Designing a nanobody against nucleoid-associated protein AEYBE204_06485

The starting design is a nanobody that lies across a short loop and the neighboring helices of its target, nucleoid-associated protein AEYBE204_06485 from Pseudomonadota. Every structure and every verdict on binding here is computed, not measured.

Target sequence: MDLNALMKQAQAVQQKFAEAQEKMNEVTVTGEAGAGLVSVELKGAGVLVKMHIDPSLLTPDEGEVLIDLIVAAHADARKKLDEASSKLMKEAAGPLGNMPNLPKLF

Starting nanobody: EVQLVESGGRLVRTGGSLRLSCAASGSTSGIYAMGWFRQAPGKEREVVALIITSTGRTWHADFVKGRFTISRDNAKNTVYLQMNSLKPEDTAVYYCAAEDLAYVKTYWGQGTQVTVSS

The two are predicted to dock like this:
């Protein structure tokens, strides 16, 4: 394999990872807890963009349960986001990622 | 995997009382909340009460507040629903549910029928 072909393959892999990062920035996930009484929407690297709280939790007596459910909904969303990130990175590794012992060109 | 088994559903008169039980078994260490839901024929399933397993904190839907009480026996991984002042509108299949944070999954029991006669 000549050097020009190796450089072209490296550029293709770099482009695939850049595309995966752009896709990841637009990913949103929803985490839920308490049978949907609380939900949390995360985007990209983990930015909280939206939350739903069932009105029954918006009283002074329910504040501690609300906090427990927010923590759980966020954990659910975080896990889903990590799974989406792993899938996108695995797809970006494509054909070039299946070449064991490939020299590091980049 | 978690298995949930409800029991205690039966026919009772208006104004009567009933206690439902739900026993959880299997890999229960990841369960952070358990609860009761109900579904009347032709209606959507609705949450009745929840309990947070680590703290024992509870939540009850407004339509059952003052009448129903969720509780838990931590030693047996069993939750209860004490149902007082029963109304015909409480007639439904009652389901136990458990939310597992480690596997991000909700487990459901098979349901127990509660019928409140006029």
């Amino acid at each position: 394999m000549d050097l020009n072909a190796l450089m072209k393959q490296a550029q293709a892999v770099q482009q695939k990872f850049a595309e995966a990062q752009e896709k990841m920035n637009e990913v949103t996930v929803t985490g839920e807890a308490g049978a949907g009484l609380v939900s949390v929407e995360l985007k990209g690297a983990g930015v909280l963009v939206k939350m739903h709280i069932d009105p029954s939790l918006l009283t002074p007596d329910e504040g501690e349960v609300l906090i427990d459910l927010i923590v759980a909904a966020h954990a659910d969303a975080r896990k889903k986001l990590d799974e989406a990130s792993s899938k996108l990175m695995k797809e970006a590794a494509g054909p070039l990622g299946n070449m064991p012992n490939l020299p590091k060109l980049f | 995997e978690v298995q949930l088994v409800e029991s205690g559903g039966r026919l009772v008169r208006t104004g009567g009382s009933l206690r439902l039980s739900c026993a959880a078994s299997g890999s229960t260490s990841g369960i952070y909340a358990m609860g009761w839901f109900r579904q009347a024929p032709g209606k959507e399933r609705e949450v009745v009460a929840l309990i947070i397993t680590s703290t024992g904190r509870t939540w009850h839907a407004d339509f059952v507040k003052g009448r129903f009480t969720i509780s838990r026996d931590n030693a047996k991984n069993t939750v209860y629903l004490q149902m007082n002042s029963l109304k015909p509108e409480d007639t439904a299949v009652y389901y136990c549910a458990a939310e597992d944070l480690a596997y991000v999954k909700t487990y459901w029991g098979q349901g127990t029928q509660v019928t409140v006669s006029s």

Residues are numbered sequentially along each chain, without an antibody numbering scheme. The binder's Y32 (CDR1), L50 (CDR2), E99 (CDR3) and F37 (framework) gather around the target loop at G34 and A35. In CDR2, I52 and R57 face the target's acidic patch of E64 and D68, while W59 rests on target L37, S56 and L57. Framework K65 pairs with target E62, and CDR3 residues L101, A102 and V104 follow the target helix from A72 to K79. Each variant is made from, and compared with, the best design so far, called the reference.

1. What does the swap E99→Y do, given that the binder's E99 hydrogen-bonds to the backbone of target G34 and A35? Prediction: The modelled interaction gets much weaker, and no reliable pose emerges. A carboxylate can accept hydrogen bonds from backbone NH groups in a tight space, which a bulky phenol probably cannot imitate.

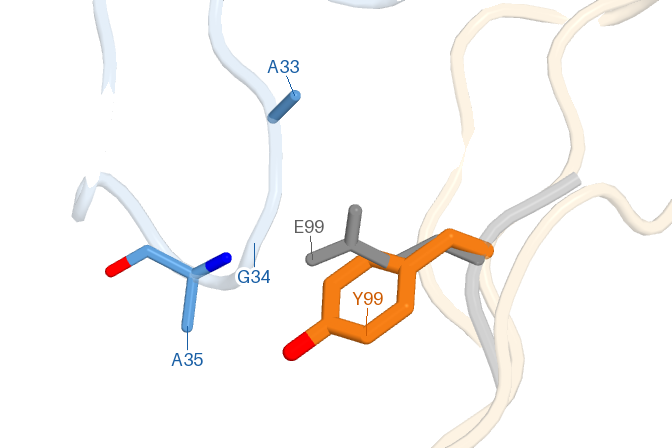
E99→Y beside target A33, G34 and A35, with the old side chain gray, the new one orange and target residues blue. Here and below, any dashes link polar atoms that lie close in one sampled model; the discussion ignores those that don't recur across predictions.

2. The binder's R57 forms salt bridges with target E64 and D68. How does R57→L fare? Prediction: It is strongly disfavored by the calculation, which cannot place the binder with confidence. Leucine has no charge to offer the acidic patch, and that is likely part of the cost.

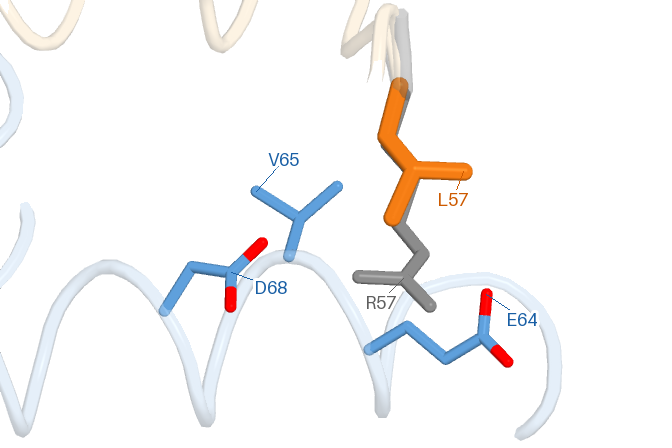
R57→L with target E64, V65 and D68.

3. What follows from Y32→G, where the tyrosine lies against target A72 and hydrogen-bonds to the backbone of target G34? Prediction: A far weaker modelled interaction, with an uncertain pose. Glycine presumably leaves nothing to span the gap between the target's loop and helix.

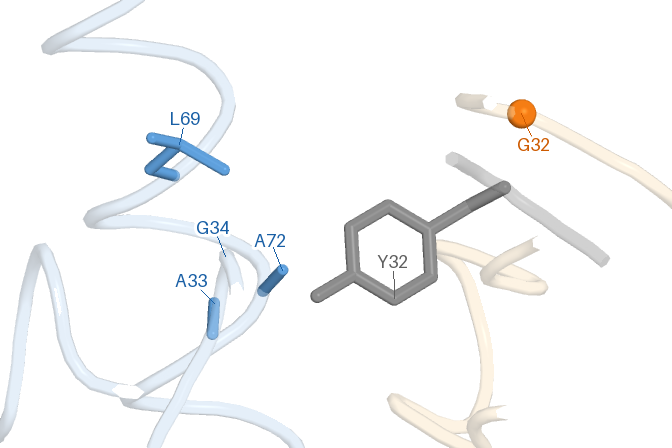
Y32→G with target A33, G34, L69 and A72.

4. The binder's I52 sits against target D68. What is the effect of I52→V? Prediction: The modelled interaction gets stronger, and this variant becomes the reference. V52 still meets target D68, and binder T55 gains a hydrogen bond to that aspartate. Binder Y32 now touches target A33, and binder L101 takes over from V104 against target D76. Trimming one carbon may let the neighboring residues settle more closely.

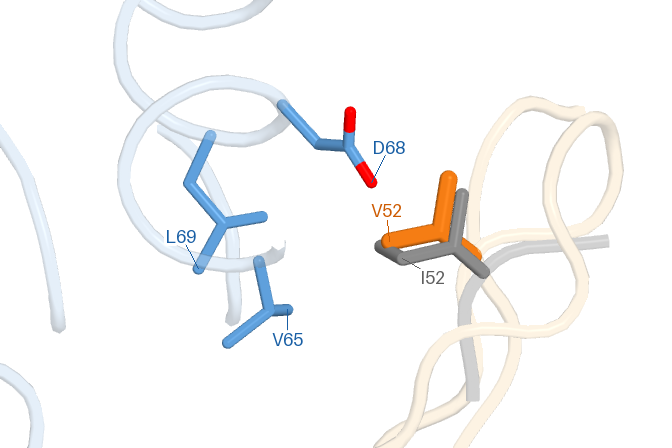
I52→V with target V65, D68 and L69.

5. How does T58→I/L101→G compare, when T58 only grazes target E62 and V65, and L101 rests on target A72 and D76? Prediction: The calculation heavily disfavors the pair. I58 remains peripheral, and G101 makes no lasting contact. Losing leucine's nonpolar cover on the helix is a plausible cause, although neither swap is tested alone.

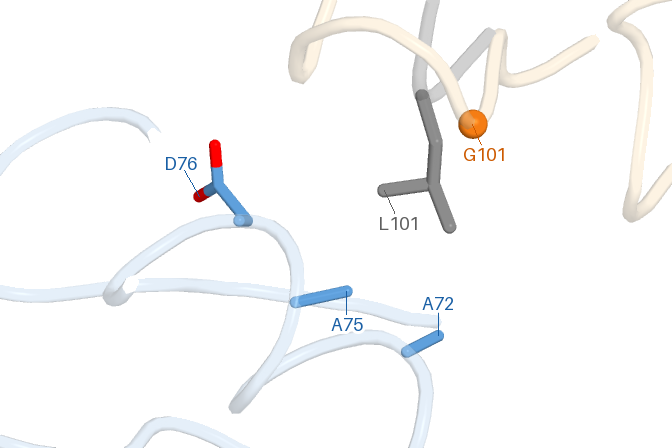
L101→G with target A72, A75 and D76.

6. In the reference, R57 lies along target E64 and V65 and pairs its charge with E64 and D68. What happens with R57→G? Prediction: The modelled interaction weakens. G57 just brushes target V65, and binder L101 loses contact with target D76. The missing salt bridges probably account for the drop, but the contacts do not explain why it is milder than with leucine in the earlier reference.

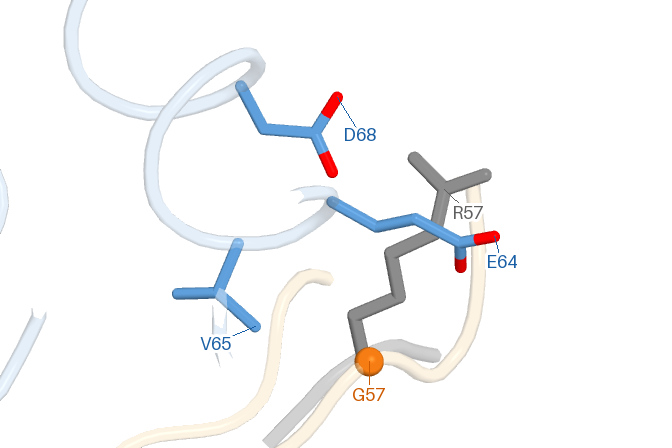
R57→G with target E64, V65 and D68.

7. What comes of T55→K, at a threonine that touches and hydrogen-bonds to target D68? Prediction: The swap is disfavored by the calculation. K55 hardly engages D68, and binder L101 comes away from target D76. An opposite charge is apparently not enough: a short hydroxyl-bearing side chain seems to fit this distance better than a long, flexible amine.

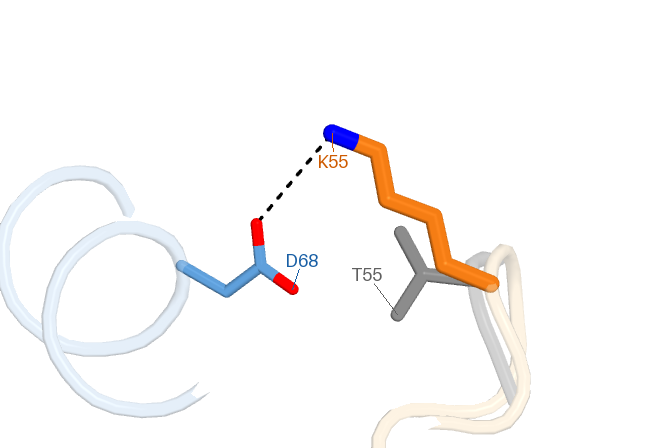
T55→K with target D68.

8. Binder Y32 contacts target A33, A72 and the G34 backbone, while binder T55 hydrogen-bonds to target D68. Where does Y32→V/T55→N lead? Prediction: To a much weaker modelled interaction, with no dependable pose. Valine lacks tyrosine's reach and asparagine has a different hydrogen-bonding geometry from threonine, so either or both could be responsible.

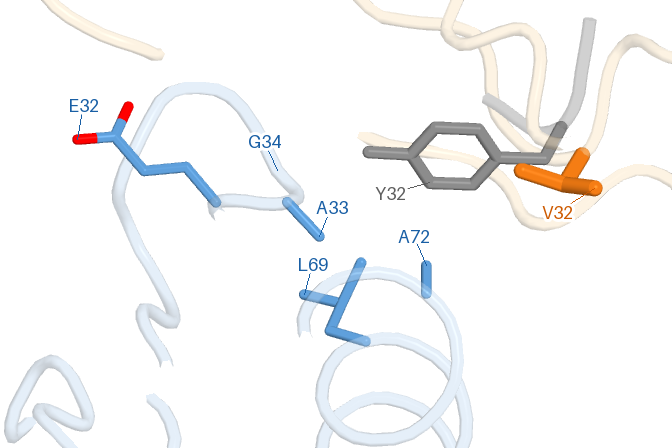
Y32→V with target E32, A33, G34, L69 and A72.

9. What about Y32→I alone, replacing the same tyrosine between the target's G34 loop and A72? Prediction: The calculation disfavors it sharply and finds no convincing placement. Hydrophobic character alone seems insufficient, perhaps because isoleucine branches near the backbone and has no hydrogen-bonding tip.

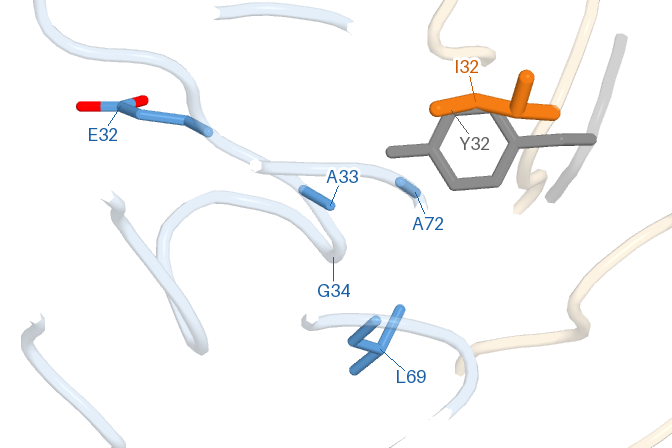
Y32→I with target E32, A33, G34, L69 and A72.

10. Binder E99 still hydrogen-bonds to the backbone of target G34 and A35. How does the design respond to E99→F? Prediction: Its modelled interaction becomes far weaker, and its pose is unresolved. As with tyrosine, a ring replaces the carboxylate, likely leaving the loop's backbone without its polar partner.

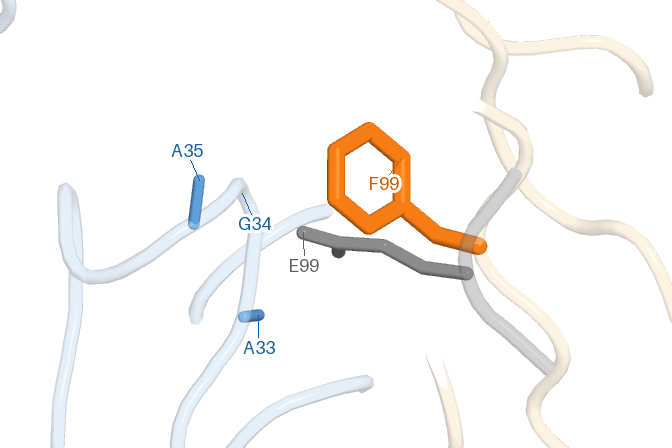
E99→F with target A33, G34 and A35.

11. What does V104→S change, where the valine leans on target K79? Prediction: The calculation favors it, so the reference now carries I52→V/V104→S. Serine trades the K79 contact for a hydrogen bond to target D76. A small polar side chain probably suits this charged stretch of helix better than a nonpolar one.

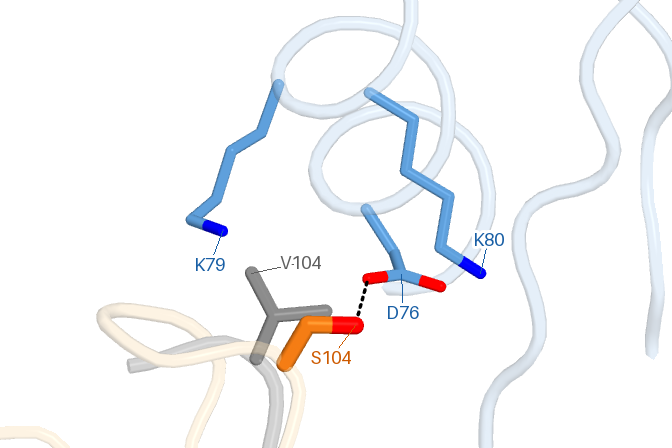
V104→S with target D76, K79 and K80.

12. Binder E99 holds the backbone of target G34 and A35, and binder L101 covers target A72 and D76. What results from E99→K/L101→H? Prediction: The modelled interaction weakens greatly, leaving no trustworthy pose. Lysine turns a hydrogen-bond acceptor into a donor, and histidine makes a nonpolar contact more polar. Both may hurt, but their effects cannot be separated.

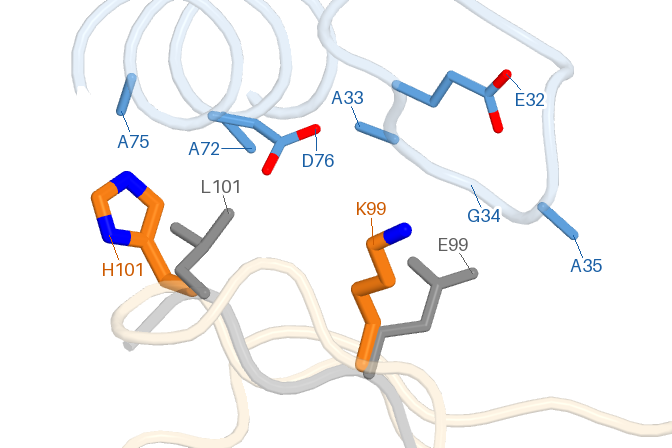
E99→K/L101→H with the target's E32 to A35 stretch, A72, A75 and D76.

13. How does Y32→W/L50→R turn out, given that Y32 contacts target A33, G34 and A72, and L50 also abuts target G34? Prediction: It is strongly disfavored by the calculation, and the binder's position is in doubt. Enlarging both side chains may crowd the target loop, though neither can be singled out.

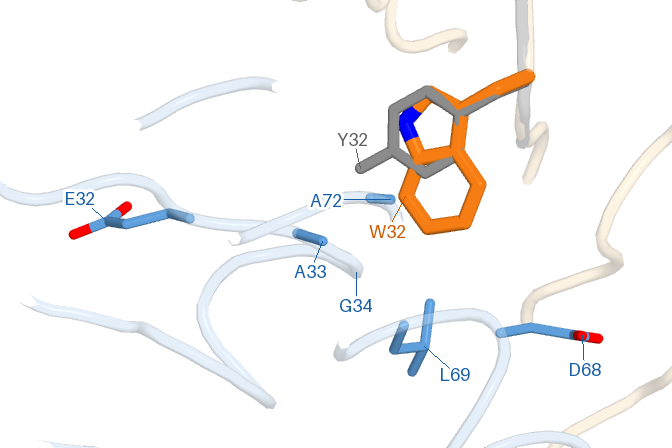
Y32→W, with the variant laid onto the earlier design's pose, near target E32, A33, G34, D68, L69 and A72.

14. Binder R57 pairs with target E64 and D68, and binder E99 bonds to the backbone of target G34 and A35. What is expected of R57→M/E99→D? Prediction: A much weaker modelled interaction. D99 keeps the backbone hydrogen bonds, while M57 touches target E64 without any salt bridge. Nearby packing shifts: binder F37 and V47 meet target L37 in place of W59, binder T106 replaces V47 at target A35, and binder L50 leaves target G34. The lost positive charge, the shorter acid or both could be the cause.

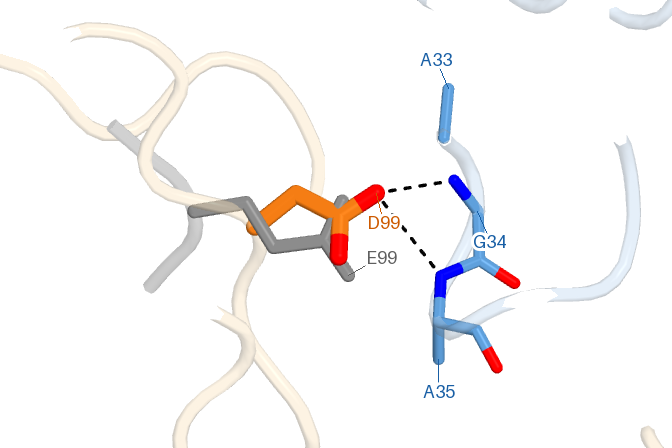
E99→D with target A33, G34 and A35.

15. What does Y32→L do at the tyrosine that touches target A33 and A72 and bonds to the G34 backbone? Prediction: The modelled interaction gets weaker. L32 keeps only the A72 contact, while binder L50 picks up target L37 and binder E99 picks up target A33. Leucine may mimic part of the ring's packing, which would explain why it costs less than glycine or isoleucine, but its side chain cannot hydrogen-bond.

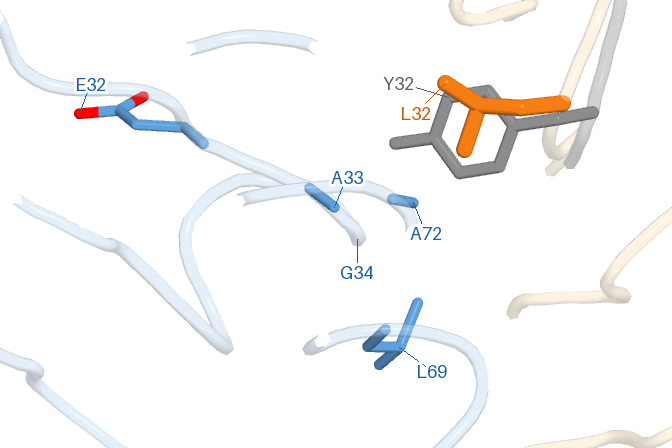
Y32→L with target E32, A33, G34, L69 and A72.

16. Binder G30 has no persistent target contact, and binder Y103 only skims target K79. How does G30→S/Y103→L compare? Prediction: The modelled interaction is about unchanged, and the reference stays. S30 remains free of steady contact and L103 still only skims K79, suggesting that these side chains contribute little.

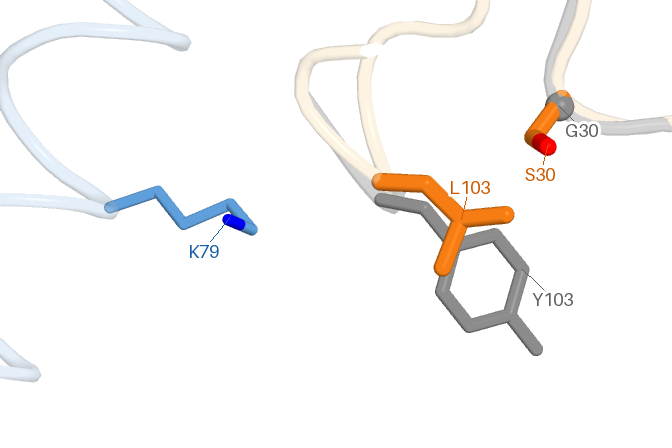
G30→S/Y103→L with target K79.

17. What happens with A33→V/Y103→D, where the binder's own A33 makes no regular contact and Y103 lightly touches target K79? Prediction: The pair is favored by the calculation and becomes the reference. V33 grazes target G34 and L69, and D103 has only marginal contact with target K79. Binder Y32 leaves target A33 and moves its hydrogen bond from the backbone of target G34 to that of D68, while binder L50 gains target L37. Valine may fill a little space, and aspartate may feel the nearby lysine's charge, but neither swap can be credited alone.

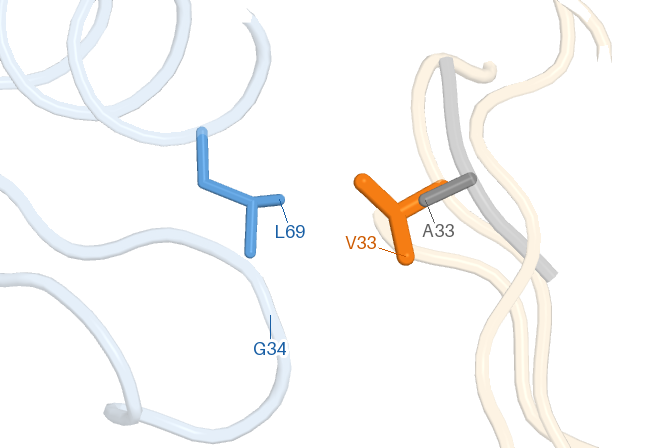
The binder's A33→V with target G34 and L69.

The best design overall carries A33→V/I52→V/Y103→D/V104→S. Its modelled interaction is much stronger than that of the starting design, and its interface is predicted with moderate confidence.

Final nanobody: EVQLVESGGRLVRTGGSLRLSCAASGSTSGIYVMGWFRQAPGKEREVVALIVTSTGRTWHADFVKGRFTISRDNAKNTVYLQMNSLKPEDTAVYYCAAEDLADSKTYWGQGTQVTVSS

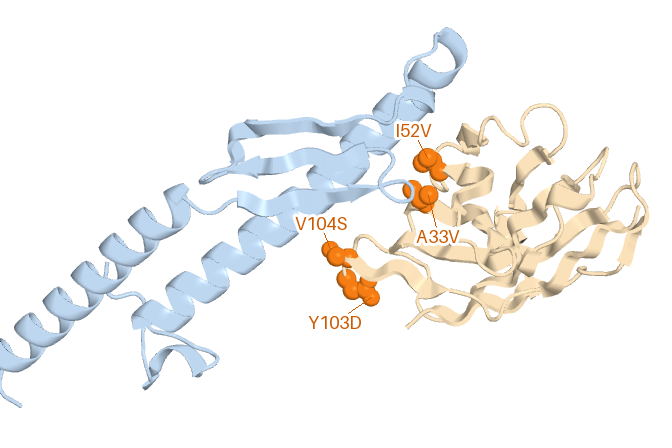
The whole final complex, with the target pale blue, the binder pale orange and side chains that differ from the start as orange spheres.

The predictions favor a binder that meets the target's G34 and A35 backbone with glutamate at position 99, and places tyrosine at 32 to combine packing on target A72 with a hydrogen bond to the target backbone. At the target's acidic E64 and D68, they favor arginine at 57, a short hydrogen-bonding threonine at 55 and a compact valine at 52. Farther along the helix, they favor serine at 104 for target D76 and, on the evidence of paired swaps only, leucine at 101. Valine at 33 and aspartate at 103 are favored as a pair. The binder's F37, V47, L50 and W59 supply nonpolar packing around the target loop, and K65 pairs with target E62, though none of these is varied alone.

The calculations argue against aromatic rings at binder position 99, glycine or aliphatic replacements at 32, removal of the charge at 57 and lysine at 55. They favor keeping the central polar contacts and refining size and polarity around them.